# Reshaping a minibinder against HypA

The starting design was a 69-residue minibinder that laid a strand, a loop and a helix against HypA, a bacterial nickel metallochaperone involved in hydrogenase maturation. All structures and effects on binding described here came from calculation, not experiment.

Target sequence: MHEMAIVNNLLNECEKIAKQKNAKKINAVYVSLGRLSGVEEHYFKEAFNAFVQDENSIYYKAKLYVSVCELELFCFDCAKNCIQEKNEFICKHCSSVNVKVLKGDEMLLNSIELDV

Starting binder: QRRRIVIEFERRRFAESDAYNAWIQYNVAAARYETLLAIEARDGELSPRDRAKLERLAAQMEEYERQIQ

The predicted pose of the binder on its target:
């Protein structure tokens, strides 16, 4: 799994922002992960926890908070939205495959908490 | 003197490299592809239109996979 590379990118972005603000420490990181990201929350958290053990990093002992974004589709055939329980691209109302993604492909940094 | 601040973002992506964007698009295409395979297994066939979509998705997945690497 490549959660380590993704977490590395996350922390690099957080560190860039922290340096821009002349912060001394990153205390917490809040992210959204979509169901379509292919990132499993548990492994993402494990990878994050490994990175924040670096005593020399600005993110030493930082906390991670993850929100999961559900897959939401719009069906062109019946004009209805539906929230999916599985990554299935089929309308729950009419069984059409003529659908588009409204939500669920997110990999977002929502906020960070800093000591400046 | 230290102070604690929170910086909030409106839809800031933290995986914005071409490789990570391709990886997201690969996963989306793969999920769409698997949906069509499941329909074929359920129904014993796919319409010509859905068969064409299956083929386009396979091509898209190959292209995205190349971009990831």
């Amino acid at each position: 799994m490549h959660e380590m590379a993704i977490v590395n990118n996350l922390l690099n972005e957080c560190e860039k922002i922290a340096k821009q603000k002349n912060a001394k420490k990153i205390n917490a990181v809040y992210v959204s992960l979509g169901r379509l990201s292919g990132v499993e929350e548990h492994y993402f958290k494990e990878a994050f926890n490994a990175f924040v053990q670096d005593e020399n990093s600005i993110y030493y002992k930082a906390k991670l908070y993850v929100s999961v974004c559900e897959l939401e589709l719009f069906c062109f055939d019946c004009a209805k939205n539906c929230i999916q329980e599985k990554n299935e691209f089929i309308c729950k109302h009419c069984s059409s495959v003529n659908v588009k993604v409204l939500k669920g492909d997110e990999m977002l940094l929502n906020s960070i908490e800093l000591d400046v | 003197q230290r102070r604690r601040i929170v910086i909030e973002f409106e839809r800031r992506r933290f995986a914005e490299s071409d490789a990570y964007n391709a990886w997201i698009q690969y996963n989306v295409a793969a999920a769409r592809y698997e949906t069509l395979l499941a329909i074929e297994a359920r129904d014993g066939e796919l319409s010509p239109r859905d068969r064409a979509k299956l083929e386009r998705l396979a091509a898209q997945m190959e292209e995205y996979e190349r971009q990831i690497q």

The binder's strand, Arg3 to Phe9, paired through backbone hydrogen bonds with HypA's terminal strand, Asn110 to Val116. The loop that followed set Phe14 among hydrophobic target side chains. The binder's first helix then ran from HypA Ile6 toward HypA Phe89, Ile90 and Val97.

## Round 1: p.Glu8Asn and p.Arg12His

In the binder, Glu8 rested against HypA Ser111. Arg12 formed a salt bridge with HypA Glu13, touched its Ile17 and shared a backbone hydrogen bond with its Leu109. Predicted binding was essentially unchanged by the mutations, and the starting sequence remained the working design. Asn8 only grazed the target. His12 kept the backbone bond without the salt bridge, suggesting that the charge pair contributed little.

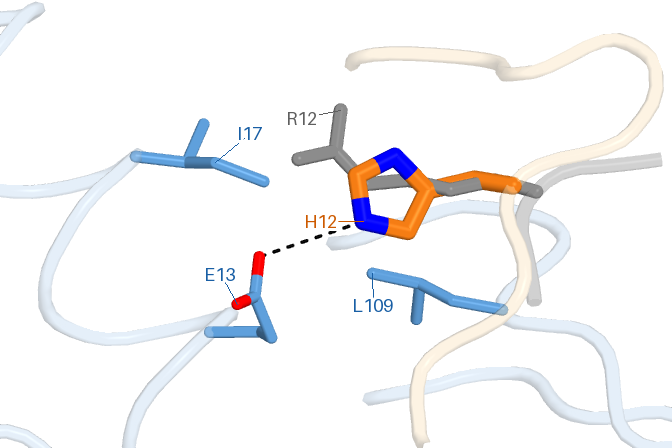
The p.Arg12His site, with the old side chain gray, the new one orange, and HypA Glu13, Ile17 and Leu109 blue. In every panel, a dashed line is a polar contact in that particular model; some don't hold up in repeat predictions, and the text doesn't count them.

## Round 2: p.Phe9Ser and p.Leu36Gln

Phe9 lay against HypA Ile17 and Leu109 through Ile112, while binder Leu36 met HypA Val97. Computed binding went down, and the pair was dropped. Ser9 retained only its backbone bond to HypA Asn110, and Gln36 found no lasting partner. Both mutations removed hydrophobic contact, so either could explain the loss.

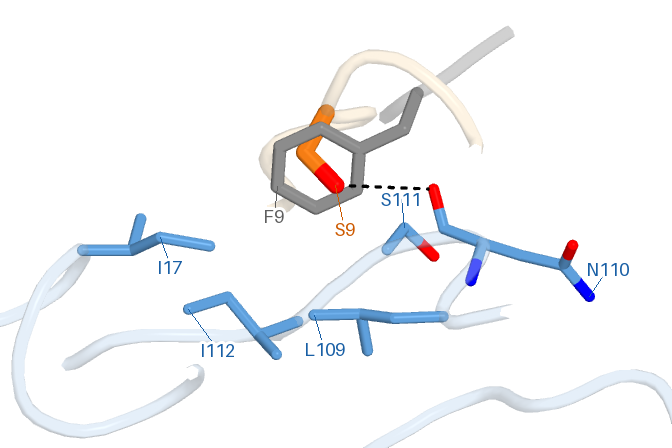
The p.Phe9Ser site beside HypA Ile17 and Leu109 through Ile112.

## Round 3: p.Arg12Trp and p.Phe14Leu

Arg12 paired with HypA Glu13, and Phe14 occupied a pocket formed by HypA Ile6, Leu10, Val31, Leu33, Phe44 and Met107 through Leu109. The mutations were predicted to be harmless but were not adopted. Trp12 leaned on HypA Glu13 and Leu109, and Leu14 reached all of the pocket except Val31 and Leu33. Both kept their backbone bonds, which probably helped preserve the fit.

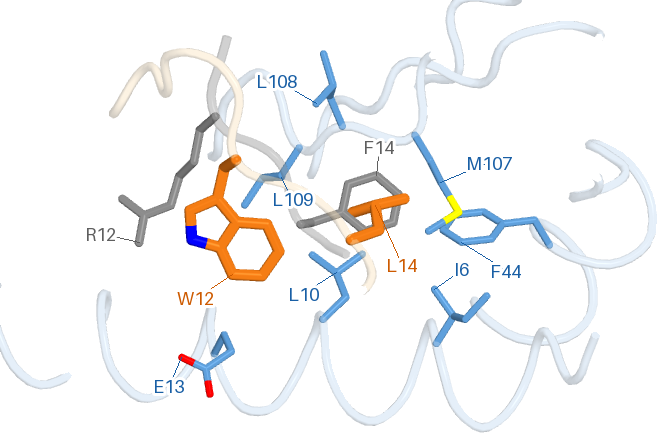
The p.Phe14Leu and p.Arg12Trp sites with HypA Ile6, Leu10, Glu13, Phe44 and Met107 through Leu109.

## Round 4: p.Phe14Leu and p.Arg32His

Phe14 filled the pocket, while Arg32 touched HypA Phe89 and hydrogen-bonded to the backbone of HypA Val99. The result was a predicted gain, and both mutations entered the working design.

Leu14 held most of the pocket contacts. His32 stayed against HypA Phe89 but bonded to the backbone of HypA Val97. Binder Val28 gained contact with HypA Phe89, and the second helix engaged, with Arg49 forming a salt bridge to HypA Asp77 and Asp50 meeting HypA Val97. The shorter histidine may have let the helices settle closer, although neither mutation was tested alone.

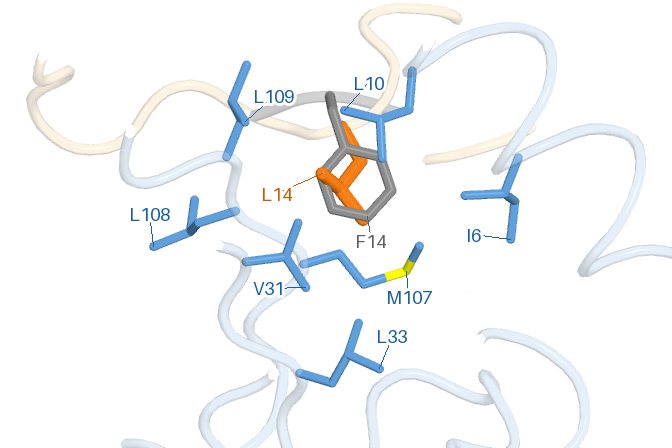
The p.Phe14Leu site among HypA Ile6, Leu10, Val31, Leu33 and Met107 through Leu109.

## Round 5: p.Ile5Tyr and p.Arg12Trp

Ile5 touched HypA Leu114 and Val116, and Arg12 paired with HypA Glu13. Predicted binding was reduced, and neither mutation was kept. Tyr5 met HypA Lys21 and Leu114, Trp12 moved toward HypA Asn9 and Leu10, and their backbone bonds to HypA Leu114 and Leu109 disappeared. Since Trp12 had been tolerated earlier, the bulky tyrosine may have disturbed the strand pairing.

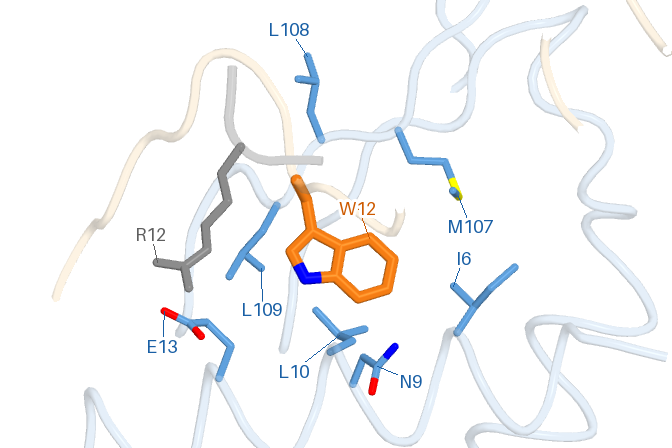
The p.Arg12Trp site, with the old binder laid onto the new pose, near HypA Asn9, Leu10, Glu13, Met107 and Leu109.

## Round 6: p.Trp23Met and p.Lys53Leu

In the working design, Trp23 lay against HypA Gly38, and Lys53 on the second helix had no consistent target partner. Computed binding went up sharply, and both mutations were carried forward. Met23 contacted HypA His2, while Leu53 joined binder Leu36 against HypA Val97. Leucine plausibly extended the hydrophobic cover of that valine, and flexible methionine may have fitted better than a rigid indole. Their shares of the gain could not be separated.

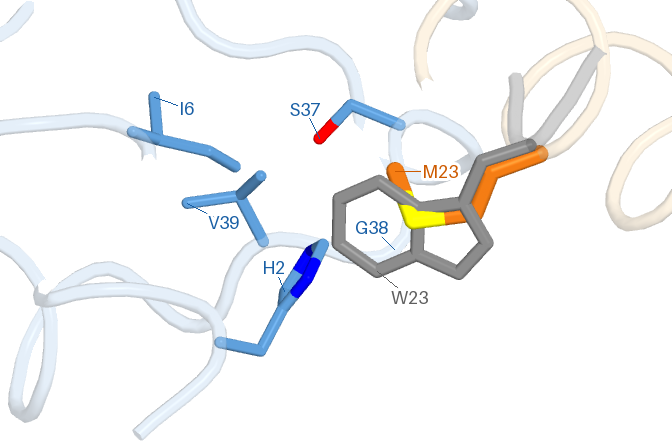
The p.Trp23Met site with HypA His2, Ile6 and Ser37 through Val39.

## Round 7: p.Arg12Ile and p.Asn27Tyr

Arg12 still bridged to HypA Glu13, and Asn27 hydrogen-bonded to the backbone of HypA Ser37. The predicted effect was negative, so the working design stood. Ile12 lost the salt bridge but kept its backbone bond, and Tyr27 traded its hydrogen bond for contact with HypA Gly38. Given the earlier tolerance at position 12, the loss of the small polar asparagine seemed the likelier cause.

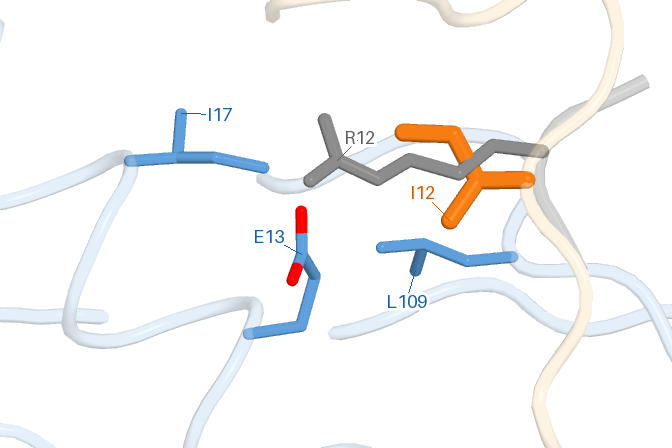
The p.Arg12Ile site near HypA Glu13, Ile17 and Leu109.

## Round 8: p.Arg12His and p.Leu14Phe

Arg12 faced HypA Glu13, and Leu14 sat in the hydrophobic pocket. This combination brought a predicted loss and was set aside. His12 gave up the salt bridge, while Phe14 reached the same pocket residues and added a backbone hydrogen bond to HypA Asn9. Binder Ile24 slipped off HypA Met107. Histidine's earlier tolerance hinted that leucine now suited the pocket better, but the contacts offered no clear reason.

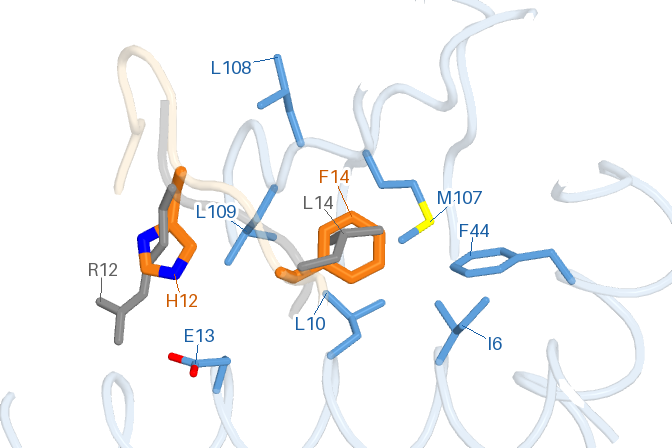
The p.Leu14Phe and p.Arg12His sites with HypA Ile6, Leu10, Glu13, Phe44 and Met107 through Leu109.

## Round 9: p.Val6Ile and p.Arg13Ser

Val6 rested on HypA Glu113, while Arg13 merely brushed HypA Met107 through Leu109. Computed binding stayed about level, and neither mutation was retained. Ile6 kept the same partner and Ser13 remained peripheral, so probably little of importance had changed.

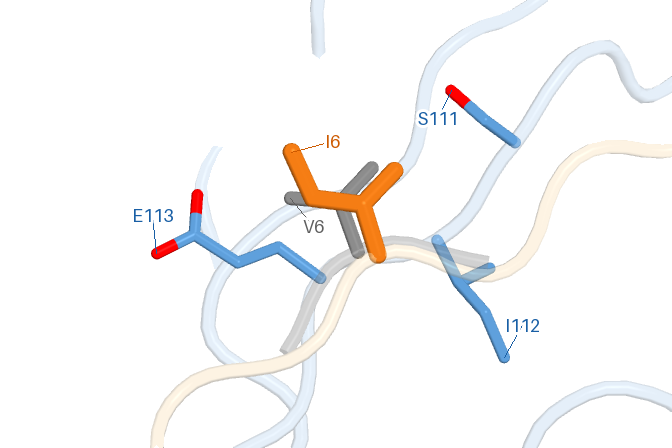
The p.Val6Ile site opposite HypA Ser111, Ile112 and Glu113.

## Round 10: p.Ile24Val and p.Leu53Trp

Ile24 contacted HypA Asp105 and Met107, and Leu53 covered HypA Val97. The pair was predicted to be harmful and was discarded. Val24 exchanged HypA Met107 for Ser37, while Trp53 left HypA Val97 to hydrogen-bond with the neighboring Asn98. Each position lost a hydrophobic partner, which the new polar contacts apparently failed to offset.

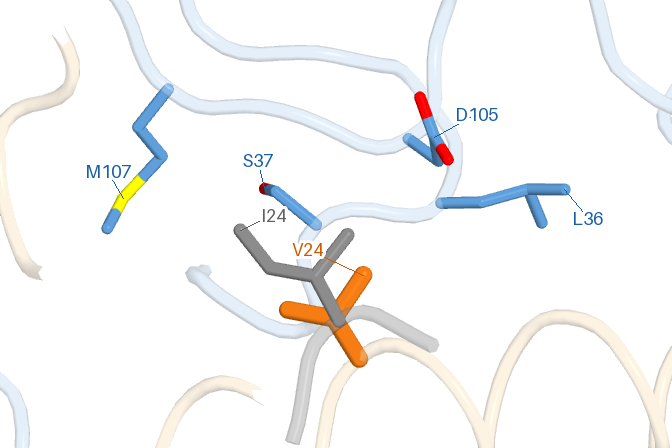
The p.Ile24Val site with HypA Leu36, Ser37, Asp105 and Met107.

## Round 11: p.Arg11Pro and p.Val28Leu

Arg11 lay along HypA Leu108, and Val28 nestled against HypA Leu36 and Phe89. Computed binding fell, leaving the working design as it was. Pro11 kept its target partner, but Leu28 exchanged HypA Phe89 for the charged Asp105. The longer side chain may have fitted poorly, or proline may have strained the loop.

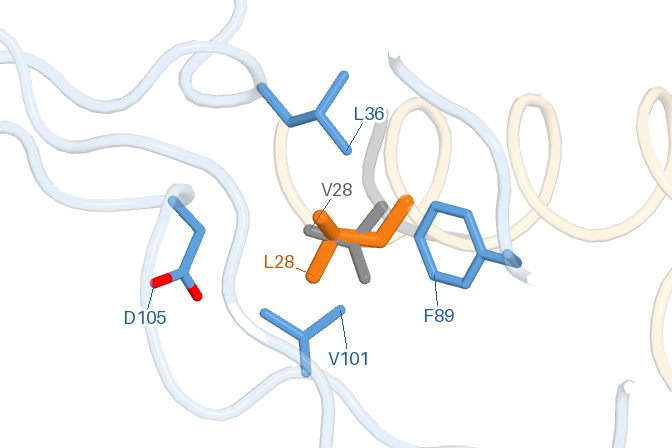
The p.Val28Leu site among HypA Leu36, Phe89, Val101 and Asp105.

## Round 12: p.Arg2Thr and p.Glu8Asp

By now Arg2 only skimmed HypA Val116, and Glu8 was just within reach of HypA Asn110 and Ser111. The predicted effect was neutral, and the mutations were not taken up. Thr2 settled against HypA Lys24 and Val116, while Asp8 stayed marginal. Extra contact at this end of the strand seemed to be worth little.

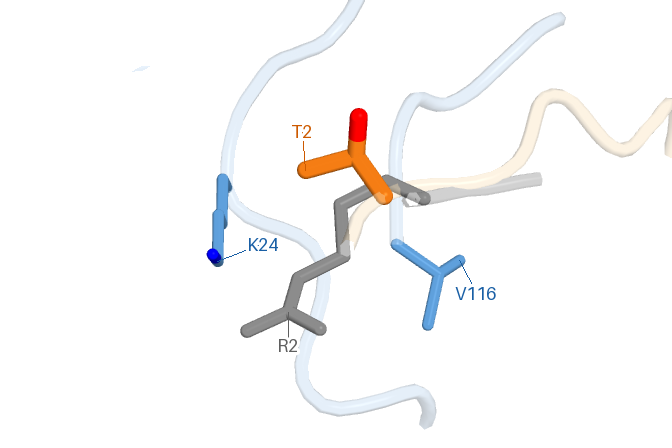
The p.Arg2Thr site beside HypA Lys24 and Val116.

## Round 13: p.Gln1Asn and p.Arg2Thr

Gln1 had no regular target partner, and Arg2 lay loosely by HypA Val116. Predicted binding hardly moved, and the working design stayed in place. Both new residues only brushed HypA Lys24 and Val116, consistent with a weakly engaged terminus.

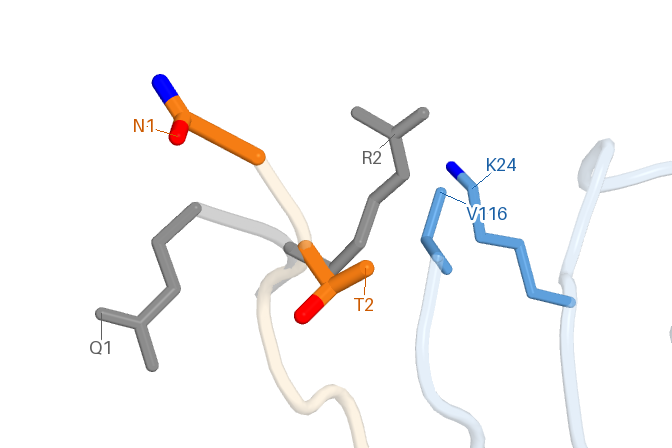
The p.Arg2Thr and p.Gln1Asn sites near HypA Lys24 and Val116.

## Round 14: p.Val6Lys and p.Ile7Leu

Val6 touched HypA Glu113, while Ile7 met HypA Lys21 and Leu114 and shared a backbone bond with HypA Ile112. Neither a gain nor a loss was predicted, and the pair was not kept. Lys6 turned toward HypA Tyr30 and Ser111, and binder Arg4 lost its salt bridge to HypA Glu113. Leu7 preserved the isoleucine's contacts, which may have sufficed to hold the strand.

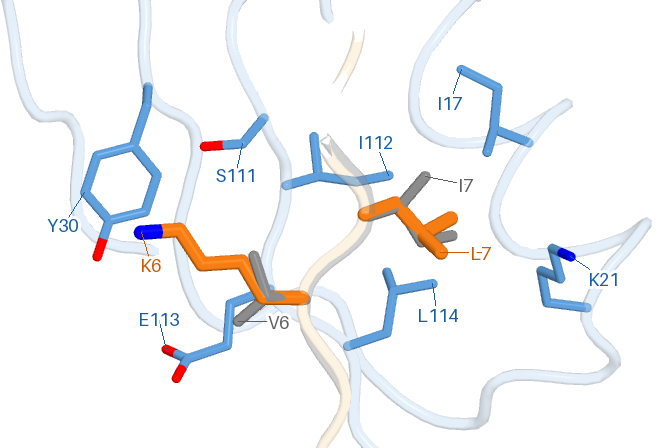
The p.Ile7Leu and p.Val6Lys sites with HypA Ile17, Lys21, Tyr30 and Ser111 through Leu114.

## Round 15: p.Arg12Glu and p.Val28Ala

Arg12 complemented the charge of HypA Glu13, and Val28 contacted HypA Leu36 and Phe89. Computed binding was about the same, so the working design was retained. Glu12 placed a like charge near HypA Glu13 yet kept its backbone bond, again suggesting that the salt bridge was dispensable. Ala28 scarcely reached its former partners, though a new bond from Asn27 to the backbone of HypA Leu36 may have compensated.

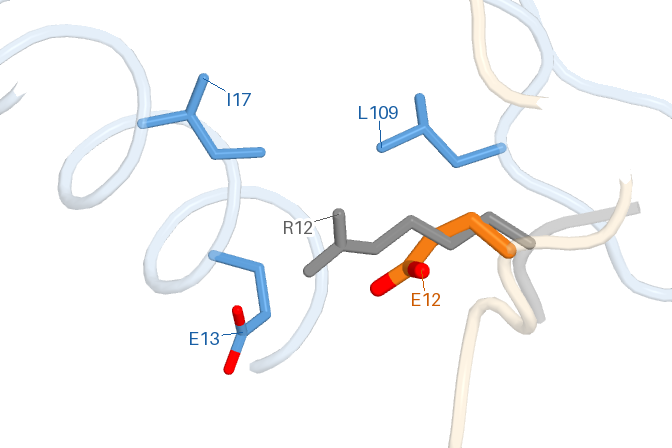
The p.Arg12Glu site near HypA Glu13, Ile17 and Leu109.

## Round 16: p.Asp18Pro and p.Ala58Gly

Neither Asp18 in the first helix nor Ala58 in the second made sustained contact with HypA. The mutations were predicted to be harmless and were left out. Both new residues also stayed clear of the target. Proline and glycine can destabilize helices, but any such cost was not evident in computed binding.

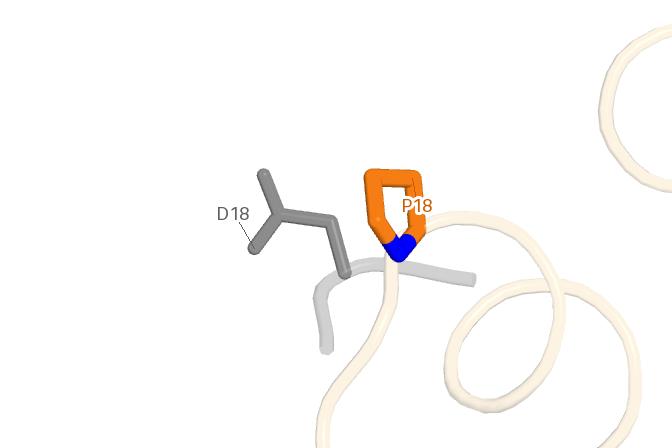
The p.Asp18Pro site, with no target residue close enough to be drawn.

## Round 17: p.Leu36Met and p.Leu53Val

Binder Leu36 and Leu53 converged on HypA Val97 from separate helices. The predicted loss was large, and both leucines stayed. Met36 still touched that valine, but the shorter Val53 hardly reached it. Binder Arg49 also lost contact with HypA Asn98, as did Leu14 with HypA Val31. Poorer cover of HypA Val97 was a likely cause, in keeping with rounds 2 and 10, though either mutation could have contributed.

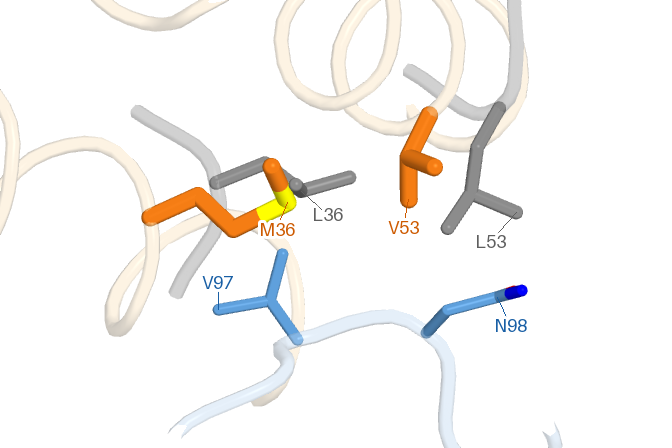
The p.Leu36Met and p.Leu53Val sites beside HypA Val97 and Asn98.

## Round 18: p.Arg2Glu and p.Arg3Gln

Arg2 grazed HypA Val116, to which Arg3 was joined by a backbone hydrogen bond. Predicted binding was effectively unchanged, and neither mutation was adopted. Glu2 sat near the similarly charged HypA Asp115, while Gln3 preserved the backbone bond. Here too, main-chain pairing appeared to matter more than charge.

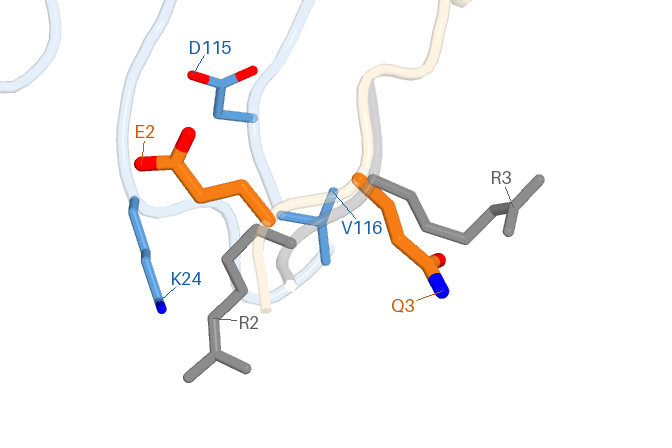
The p.Arg2Glu and p.Arg3Gln sites with HypA Lys24, Asp115 and Val116.

## The final design and what HypA favored

The best design emerged in round 6 and carried p.Phe14Leu, p.Trp23Met, p.Arg32His and p.Lys53Leu. Its predicted binding was greatly improved over the start, and its interface was modelled with confidence.

Final binder: QRRRIVIEFERRRLAESDAYNAMIQYNVAAAHYETLLAIEARDGELSPRDRALLERLAAQMEEYERQIQ

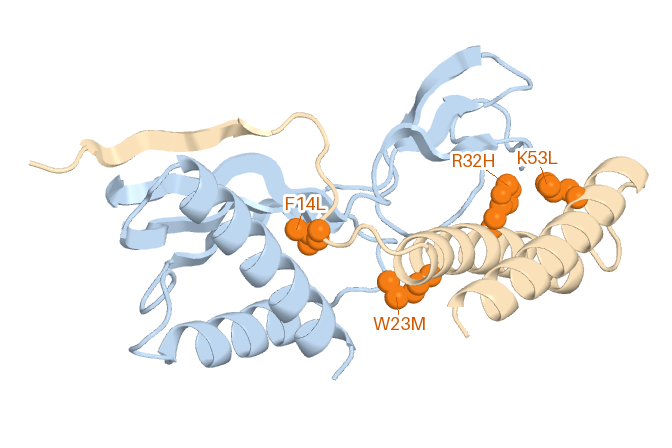
The whole final complex, with HypA pale blue, the binder pale orange and the side chains that differ from the start as orange spheres.

Because mutations came in pairs, preferences at single positions remained inferences. The predictions favored a binder strand paired with HypA's terminal strand, with isoleucine at position 5, isoleucine or leucine at 7, and phenylalanine at 9. The pocket around HypA Leu10 and Phe44 took a hydrophobic residue at binder position 14, with leucine perhaps preferable.

Along the helices, the predictions favored flexible Met23, a small hydrogen-bonding residue at 27, and His32 beside HypA Phe89. They also favored aliphatic contact from Ile24 to HypA Met107, and especially from leucines at 36 and 53 to HypA Val97.

Charge at binder positions 2, 3, 6, 8, 12 and 13 seemed to matter little. The changes to avoid, by these predictions, were those accompanied by broken strand pairing, added bulk at 5, 27 or 28, polar replacements at 9 or 36, possibly proline at 11, and any side chain at 53 that lost its hold on HypA Val97.